Nanobody substitutions against a Thermoplasma PRC-barrel protein

The target was a PRC-barrel domain-containing protein from Thermoplasma, possibly one domain of it. The site took in its strand residues F27, V67 and I72, loop residues W33 to I35, helical M62 and A63, and the C-terminal tail. All structures and binding changes here were computed, and none was checked by experiment.

Target sequence: MMDFYSRLIEKPVMSSSGEIIGHVKNFSIDEKWNIVTMIASPASKKYENLPTDDDGNFLIPMANVNVGKDAIVVMNIESIKRSVKQDQGIDPQWFHQ

Starting nanobody (VHH): QVQLVESGGGLVQAGASLRLSCAASGSDDALNNSILGWYRQAPGKQRELVAAIFYVFGITNYADSVKGRFTISRDRAKNMVYLQMNSLKPEDTAVYYCNFRHINPARGEESWGQGTQVTVSS

In silico complex, binder last:
């Protein structure tokens, strides 16, 4: 993948109110190749209650994601709860480029 | 919401190449939020995922059995998805289907093409 194309994959991630949340870093997939989670680098400390990975990237369920023309919009961001440790999900495989 | 038409199937000898095409028609919003893919079904077997592409970003994934031989790609200007199949084996013989799924699983939107036959003779 070319360096220029990699920069395009870093679309801004915004709240439905237009506030910047971060930038797309990657996506995770399940064993059936459904995209389950968007991984986004943070651009604001305002959203520190969002679930994060070990590197501090936001973990945003795909159910909350809509890809628009110029940005990715997170809908119902307040419904995204901190991780519930009771879930025994399989570690998603990364969507490879 | 997204309509799919495959083409490019045929009969070839082992070791040959084929390119399958899938014409996708739908709104820009539907395509921006789509996973497009190729599935195949051989006689007596379950339909299996071959390759998938997150259409807007061009990020791909492949079944282990086709890695290094098959390449999925897209042309967003023409709303086309392609499957380049190299080094074909008799085991690749199947009906190949183009598939659309919305990235948001709660929407449950899915479409299939009619299928195109690929036959690889030894």
């Amino acid at each position: 993948m070319m360096d220029f194309y990699s920069r395009l994959i870093e679309k801004p991630v915004m709240s439905s109110s237009g506030e910047i949340i971060g930038h797309v870093k990657n996506f995770s997939i399940d064993e059936k190749w459904n995209i389950v989670t968007m991984i986004a680098s943070p651009a604001s400390k305002k959203y520190e209650n969002l679930p994060t990975d070990d590197d501090g990237n936001f973990l945003i369920p795909m159910a909350n994601v809509n890809v628009g023309k110029d940005a990715i919009v997170v809908m119902n961001i307040e419904s995204i709860k901190r991780s519930v440790k009771q879930d025994q999900g399989i570690d998603p495989q990364w969507f490879h480029q | 919401q997204v309509q799919l038409v495959e083409s490019g199937g045929g009969l070839v000898q082992a070791g040959a190449s084929l390119r399958l095409s899938c014409a996708a028609s739908g709104s820009d919003d539907a395509l921006n939020n789509s996973i497009l893919g190729w599935y195949r079904q051989a006689p007596g077997k379950q339909r299996e995922l071959v390759a998938a592409i997150f259409y807007v970003f061009g990020i791909t994934n492949y079944a282990d059995s086709v890695k290094g031989r098959f390449t999925i790609s897209r042309d967003r200007a023409k709303n086309m998805v392609y499957l380049q199949m190299n080094s074909l084996k008799p085991e690749d013989t199947a009906v190949y289907y183009c598939n659309f799924r919305h990235i948001n699983p709660a929407r449950g939107e899915e479409s299939w093409g009619q299928g195109t036959q690929v036959t690889v003779s030894s």

Numbering ran sequentially along each chain, without an antibody scheme. Every substitution was in the binder and was made on the incumbent, the best design so far, initially the starting nanobody.

The first mutant combined D29S in CDR1 with N104S in CDR3. D29 had grazed target N66 and V67, while N104 lay against target A63 and hydrogen-bonded to its backbone. With the incumbent as the baseline, the pair lowered predicted affinity. No reliable pose emerged. Serine may have been too short to replace asparagine's bond, though D29S could also have contributed.

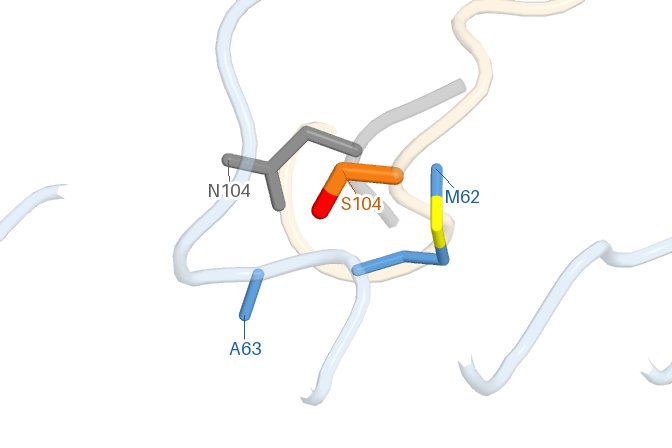
N104S beside target M62 and A63, with the old side chain gray, the new one orange and target residues blue. In every panel, a dashed line is a polar contact in that particular model; the text follows the consensus of the predictions, so the two can differ.

A52V and F54V both changed CDR2, where A52 had rested on target W33, and F54 on target F27 and I35. This variant was a weaker predicted binder than the incumbent and could not be placed with confidence. Valine plausibly crowded the alanine's space or left the phenylalanine's partly empty.

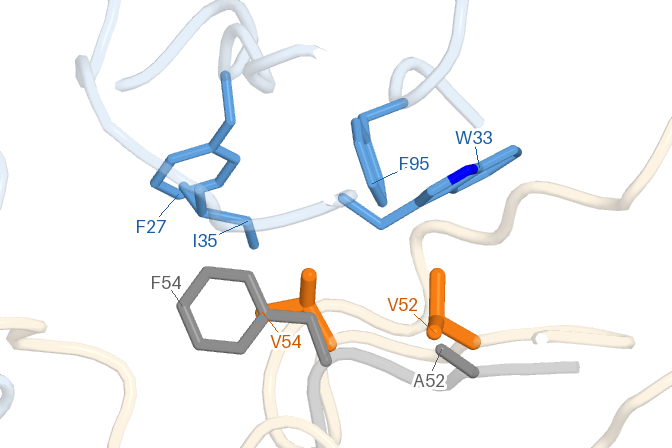
F54V and A52V with target F27, W33, I35 and F95.

N32S in CDR1 came with I103R in CDR3. N32 had brushed target V67 and G68, and I103 had packed against target M62. Their modelled effect on binding was to reduce it greatly. The pose was uncertain, but a long, charged arginine seemed a poor match for a nonpolar methionine contact.

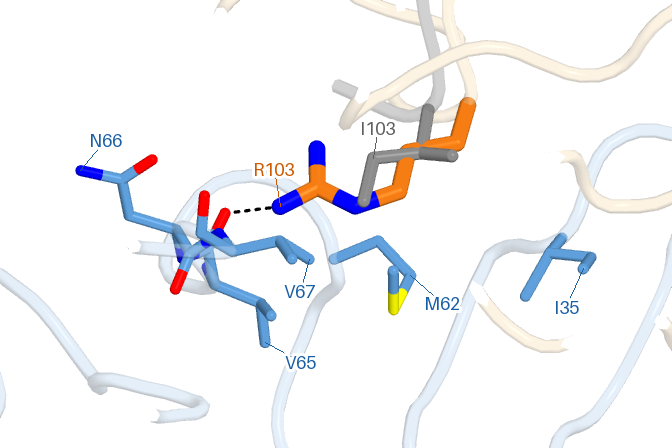
I103R near target I35, M62 and V67.

The next mutant carried I35S in CDR1 and T60V in CDR2. Binder I35 had leaned on the target's own I35, and T60 had only skimmed target H96. Together they raised predicted affinity, and the mutant became the incumbent. S35 kept no stable contact and V60 grazed target Q97, but binder P105 now settled on target M62 and A63. The gain may have come from the loops reseating, since the new side chains' contacts did not explain it.

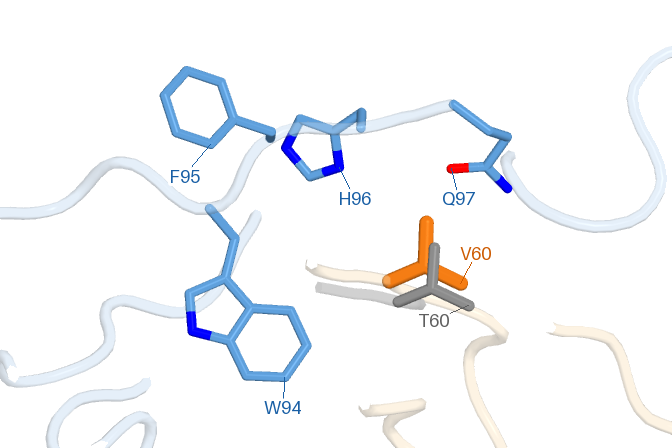
T60V alongside target W94, F95, H96 and Q97.

N32S was then paired with I103F. In the incumbent, N32 packed on target V67 and I103 on target M62. The variant was predicted to be a much weaker binder. S32 barely reached V67, and although F103 still met M62, binder P105 lost that contact and binder R101 lost a hydrogen bond to the backbone of target W33. The larger ring may have displaced CDR3, though N32S could have shared responsibility.

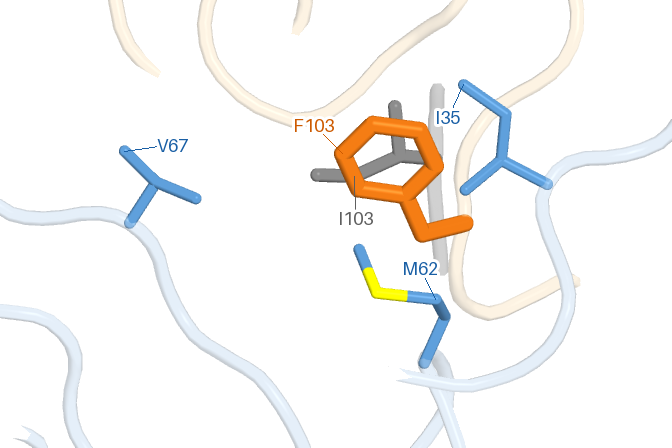
I103F with target I35, M62 and V67.

I103V and N104M altered neighboring CDR3 residues, the first lying on target M62 and the second bonded to the backbone of target A63. What they did to computed binding was reduce it sharply. No dependable pose was found. Methionine could not donate asparagine's hydrogen bond, a likelier cost than the small trim to valine.

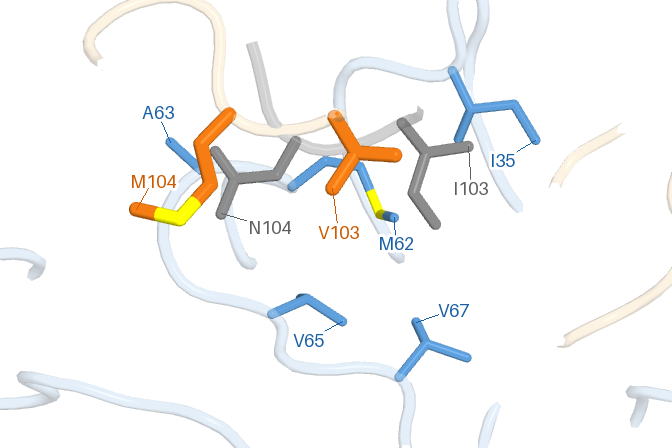
N104M and I103V near target M62, A63 and V65.

N32D and I59M followed, replacing the CDR1 asparagine against target V67 and a CDR2 isoleucine against target F27. Relative to the incumbent, predicted affinity rose, and both were carried forward. M59 spanned target N26, F27 and F95, and binder N61 gained packing on target I29 and F95. D32 only grazed V67, and binder R101 lost its bond to the backbone of target W33. Flexible methionine probably fitted between the aromatic rings better than branched isoleucine, although neither substitution was tested alone.

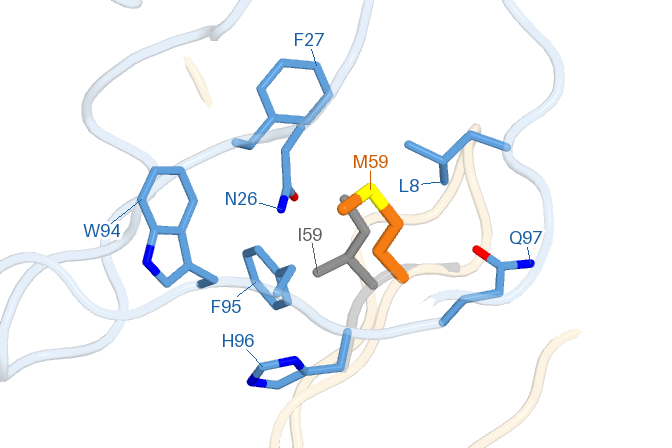
I59M among target N26, F27, F95 and H96.

N61Y in CDR2 was combined with P105W in CDR3. N61 had nestled against target I29, W33 and F95, and P105 against target M62 and A63. This mutant was a far weaker binder than the incumbent in the prediction and had no trustworthy pose. Either large ring may have overfilled a space suited to a compact residue.

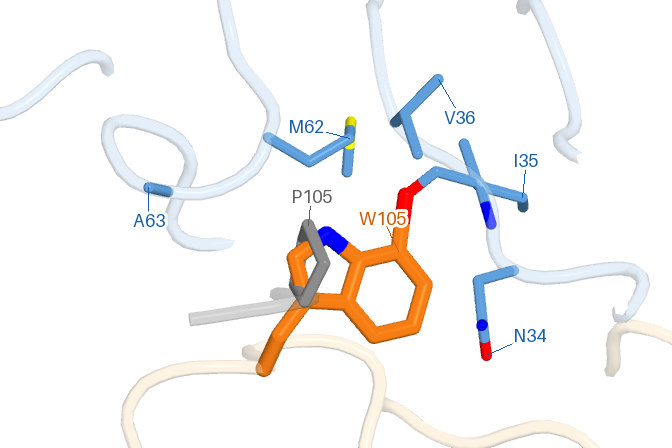
P105W near target N34, I35, M62 and A63.

V60T restored the original threonine, alongside I103V. V60 shared a backbone-to-backbone hydrogen bond with target H96, and I103 packed on target I35 and M62. The predicted effect was to improve binding, making this the new incumbent. T60 kept the backbone pairing and added a side-chain bond to H96's backbone, V103 kept isoleucine's contacts, and binder N104 gained a bond to the backbone of target V65. The added bonds plausibly explained the gain. Valine's acceptability here also pointed to N104M as the earlier liability.

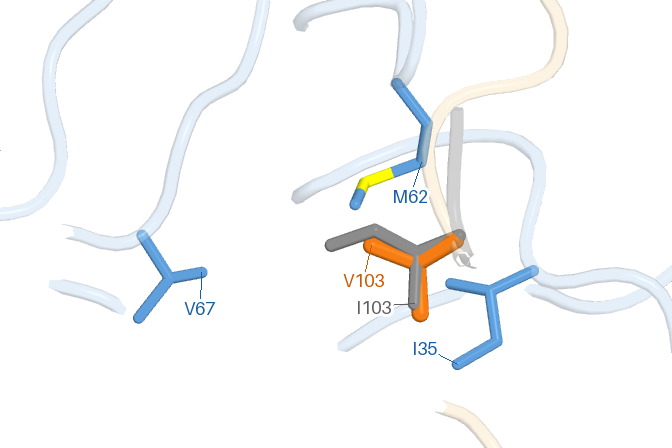
I103V with target I35, M62 and V67.

F57A in CDR2 went with N104K. F57 had covered target F27 and I72, while N104 bonded to the backbones of target A63 and V65. Against the incumbent, the pair greatly lowered predicted affinity. The complex could not be modelled confidently. Alanine removed a broad hydrophobic surface, and lysine probably could not mimic the short amide's geometry.

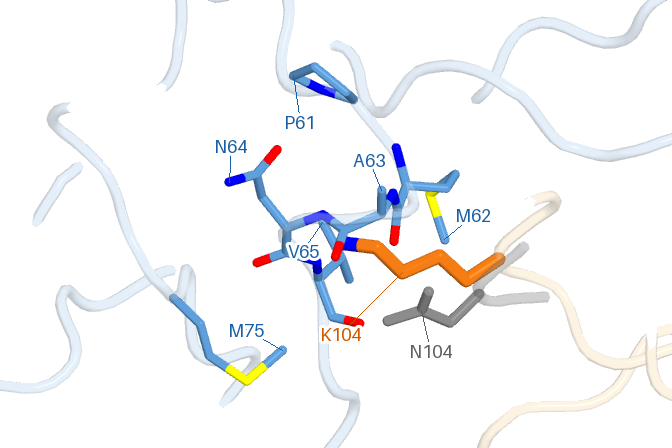
N104K, overlaid on the earlier design's pose, near target A63, V65 and M75.

M59I and N104D replaced the methionine on target N26, F27 and F95 and the asparagine bonded to target A63 and V65. The variant was expected to bind far more weakly than the incumbent, and its pose was unresolved. Earlier designs had docked with I59, so suspicion fell on aspartate, which matches asparagine's shape but cannot donate a side-chain hydrogen bond to a backbone carbonyl.

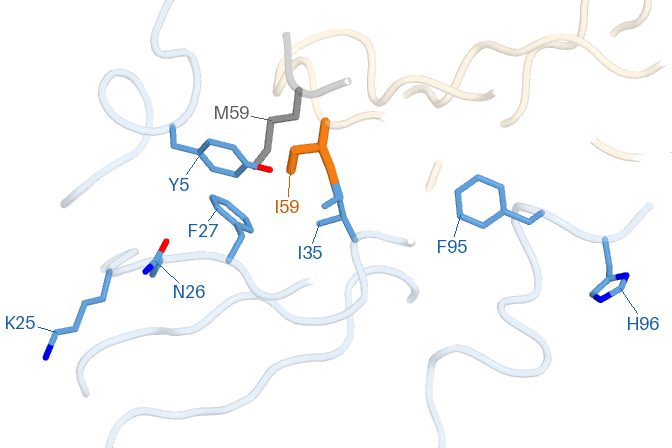
M59I with target N26, F27 and F95.

D29Y was joined by R101E in CDR3. D29 lightly touched target N66 and V67, whereas R101 hydrogen-bonded to target N34 and the backbone of target K32. The computed effect was a large reduction in binding, with no credible pose. Glutamate reversed the charge and removed arginine's donors, probably a greater disturbance than changing peripheral D29.

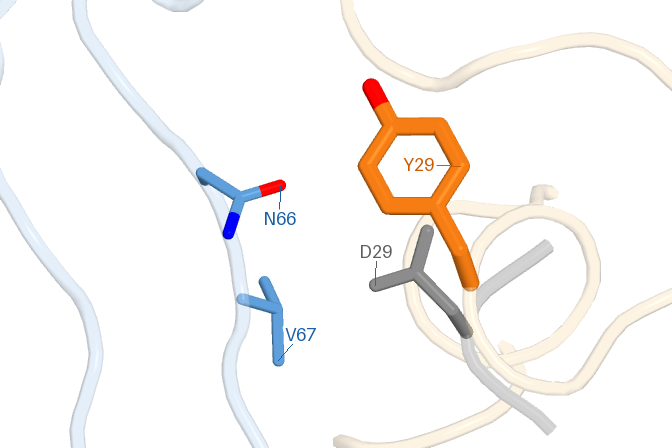
D29Y, overlaid on the earlier design's pose, beside target N66 and V67.

N104V and P105F changed the CDR3 pair that bonded to target A63 and V65 and packed on target M62 and A63. With the incumbent as the baseline, predicted affinity fell steeply. No firm pose remained. Valine offered no side-chain hydrogen bonds, and losing proline may have loosened the loop.

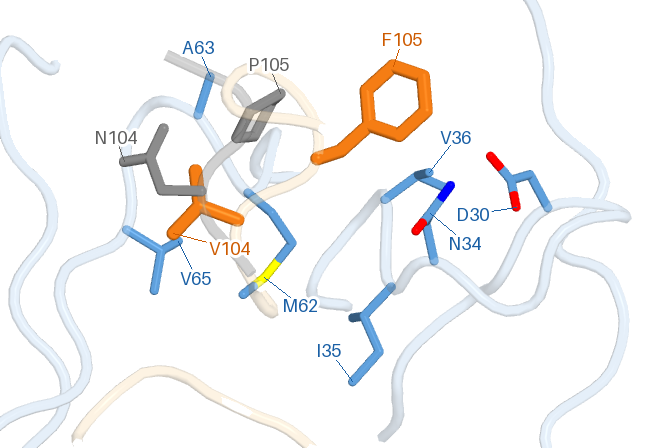
N104V and P105F near target I35, M62, A63 and V65.

A52E and F54L returned to CDR2, where A52 sat against target W33 and F95, and F54 against target F27 and I35. The mutant was modelled as a much weaker binder than the incumbent, without a reliable pose. Glutamate may have forced charge and bulk between aromatic rings, while leucine lacked phenylalanine's flat face.

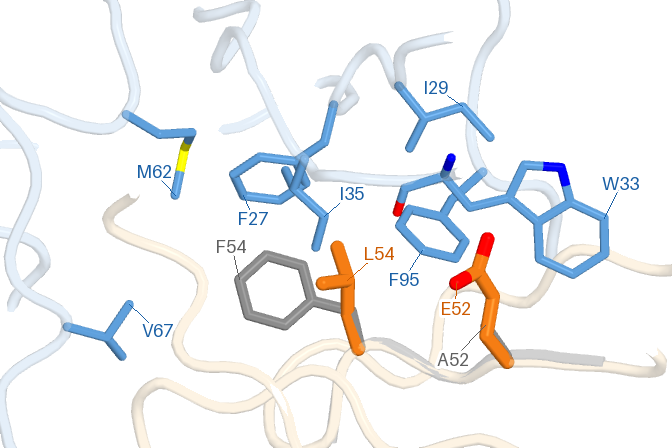
F54L and A52E, overlaid on the earlier design's pose, with target F27, W33, I35 and F95.

F57L and N104L put leucine in place of the ring on target F27 and I72 and the amide bonded to target A63 and V65. What this did to predicted binding was cut it heavily. The placement was again uncertain. Leucine stayed hydrophobic at 57 but could not hydrogen-bond at 104, making the latter the likelier cause.

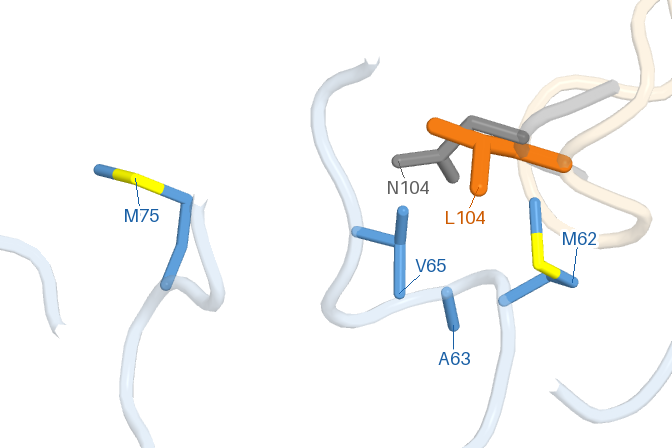
N104L with target M62, A63, V65 and M75.

D32I and N33L were adjacent in CDR1. D32 skimmed target V67, while N33 packed on it and bonded to its backbone. The pair left predicted affinity far below the incumbent's and gave no convincing pose. Extra hydrophobic surface apparently could not make up for N33's hydrogen bond.

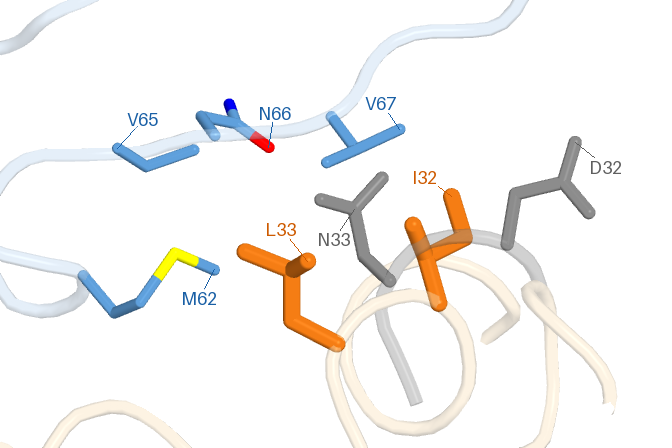
N33L and D32I near target V65, N66 and V67.

T60E came with P105D. T60 had bonded to the backbone of target H96 through both main chain and side chain, and P105 had rested on target M62 and A63. The variant was a far weaker predicted binder than the incumbent. E60 merely brushed target F95 and H96, D105 held no lasting contact, and binder framework residue L49 left target K32. The carboxylates seemed to replace neither threonine's bonding nor proline's nonpolar packing.

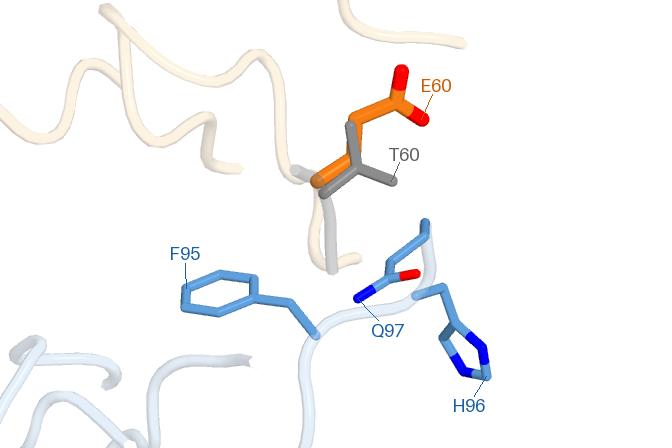
T60E beside target F95, H96 and Q97.

N33R and S35K changed CDR1, where N33 was bonded to the backbone of target V67 and S35 just reached target I35 and F95. Their computed effect was to reduce binding greatly, and no pose could be trusted. Long, positively charged side chains probably fitted badly against these nonpolar residues.

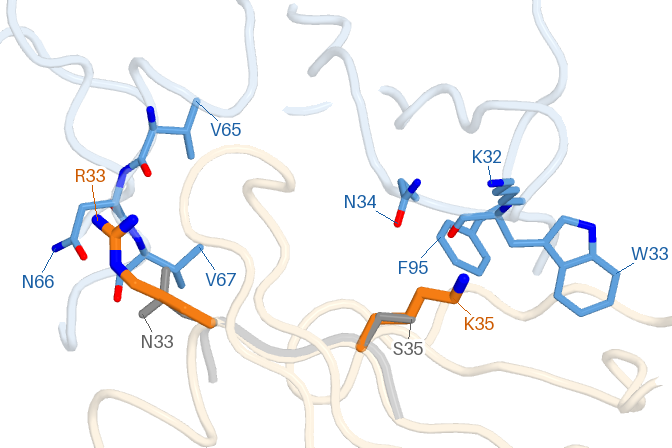
N33R and S35K, overlaid on the earlier design's pose, near target W33, V67 and F95.

The best design overall came from the V60T and I103V mutant, and differed from the start by N32D, I35S, I59M and I103V. It was predicted to bind far better than the starting nanobody, with a moderately confident interface.

Final sequence: QVQLVESGGGLVQAGASLRLSCAASGSDDALDNSSLGWYRQAPGKQRELVAAIFYVFGMTNYADSVKGRFTISRDRAKNMVYLQMNSLKPEDTAVYYCNFRHVNPARGEESWGQGTQVTVSS

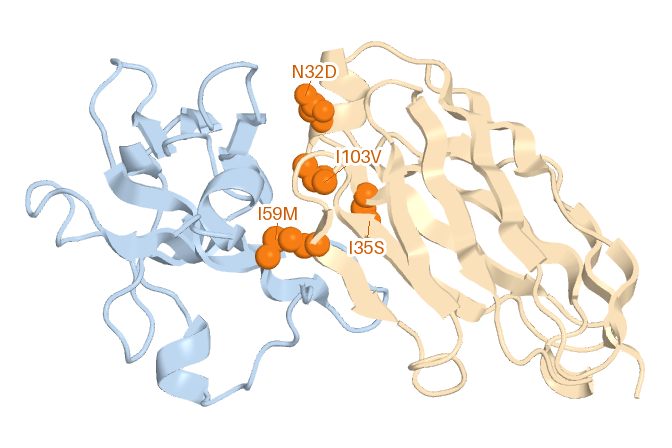
The final complex, with the target pale blue, the binder pale orange and side chains that differ from the start as orange spheres.

Because substitutions came in pairs, preferences at single positions remained inferences. The predictions favored a hydrophobic CDR2 center, with binder F54 and F57 on target F27, I35 and I72, and flexible M59 between target F27 and F95. Compact binder A52 and N61 suited target W33 and F95, as did small S35 near target I35. Binder V103 and P105 gave modest nonpolar cover to target M62.

Around that packing, the predictions favored hydrogen bonds to the target's backbone: binder N33 to V67, T60 to H96, R101 to K32, and N104 to A63 and V65. Every mutant that replaced N104 fared worse. The changes to avoid, by these predictions, were removing those donors, shrinking the CDR2 phenylalanines, putting large rings at binder 61, 103 or 105, and placing charge at binder 35, 52, 103 or 105.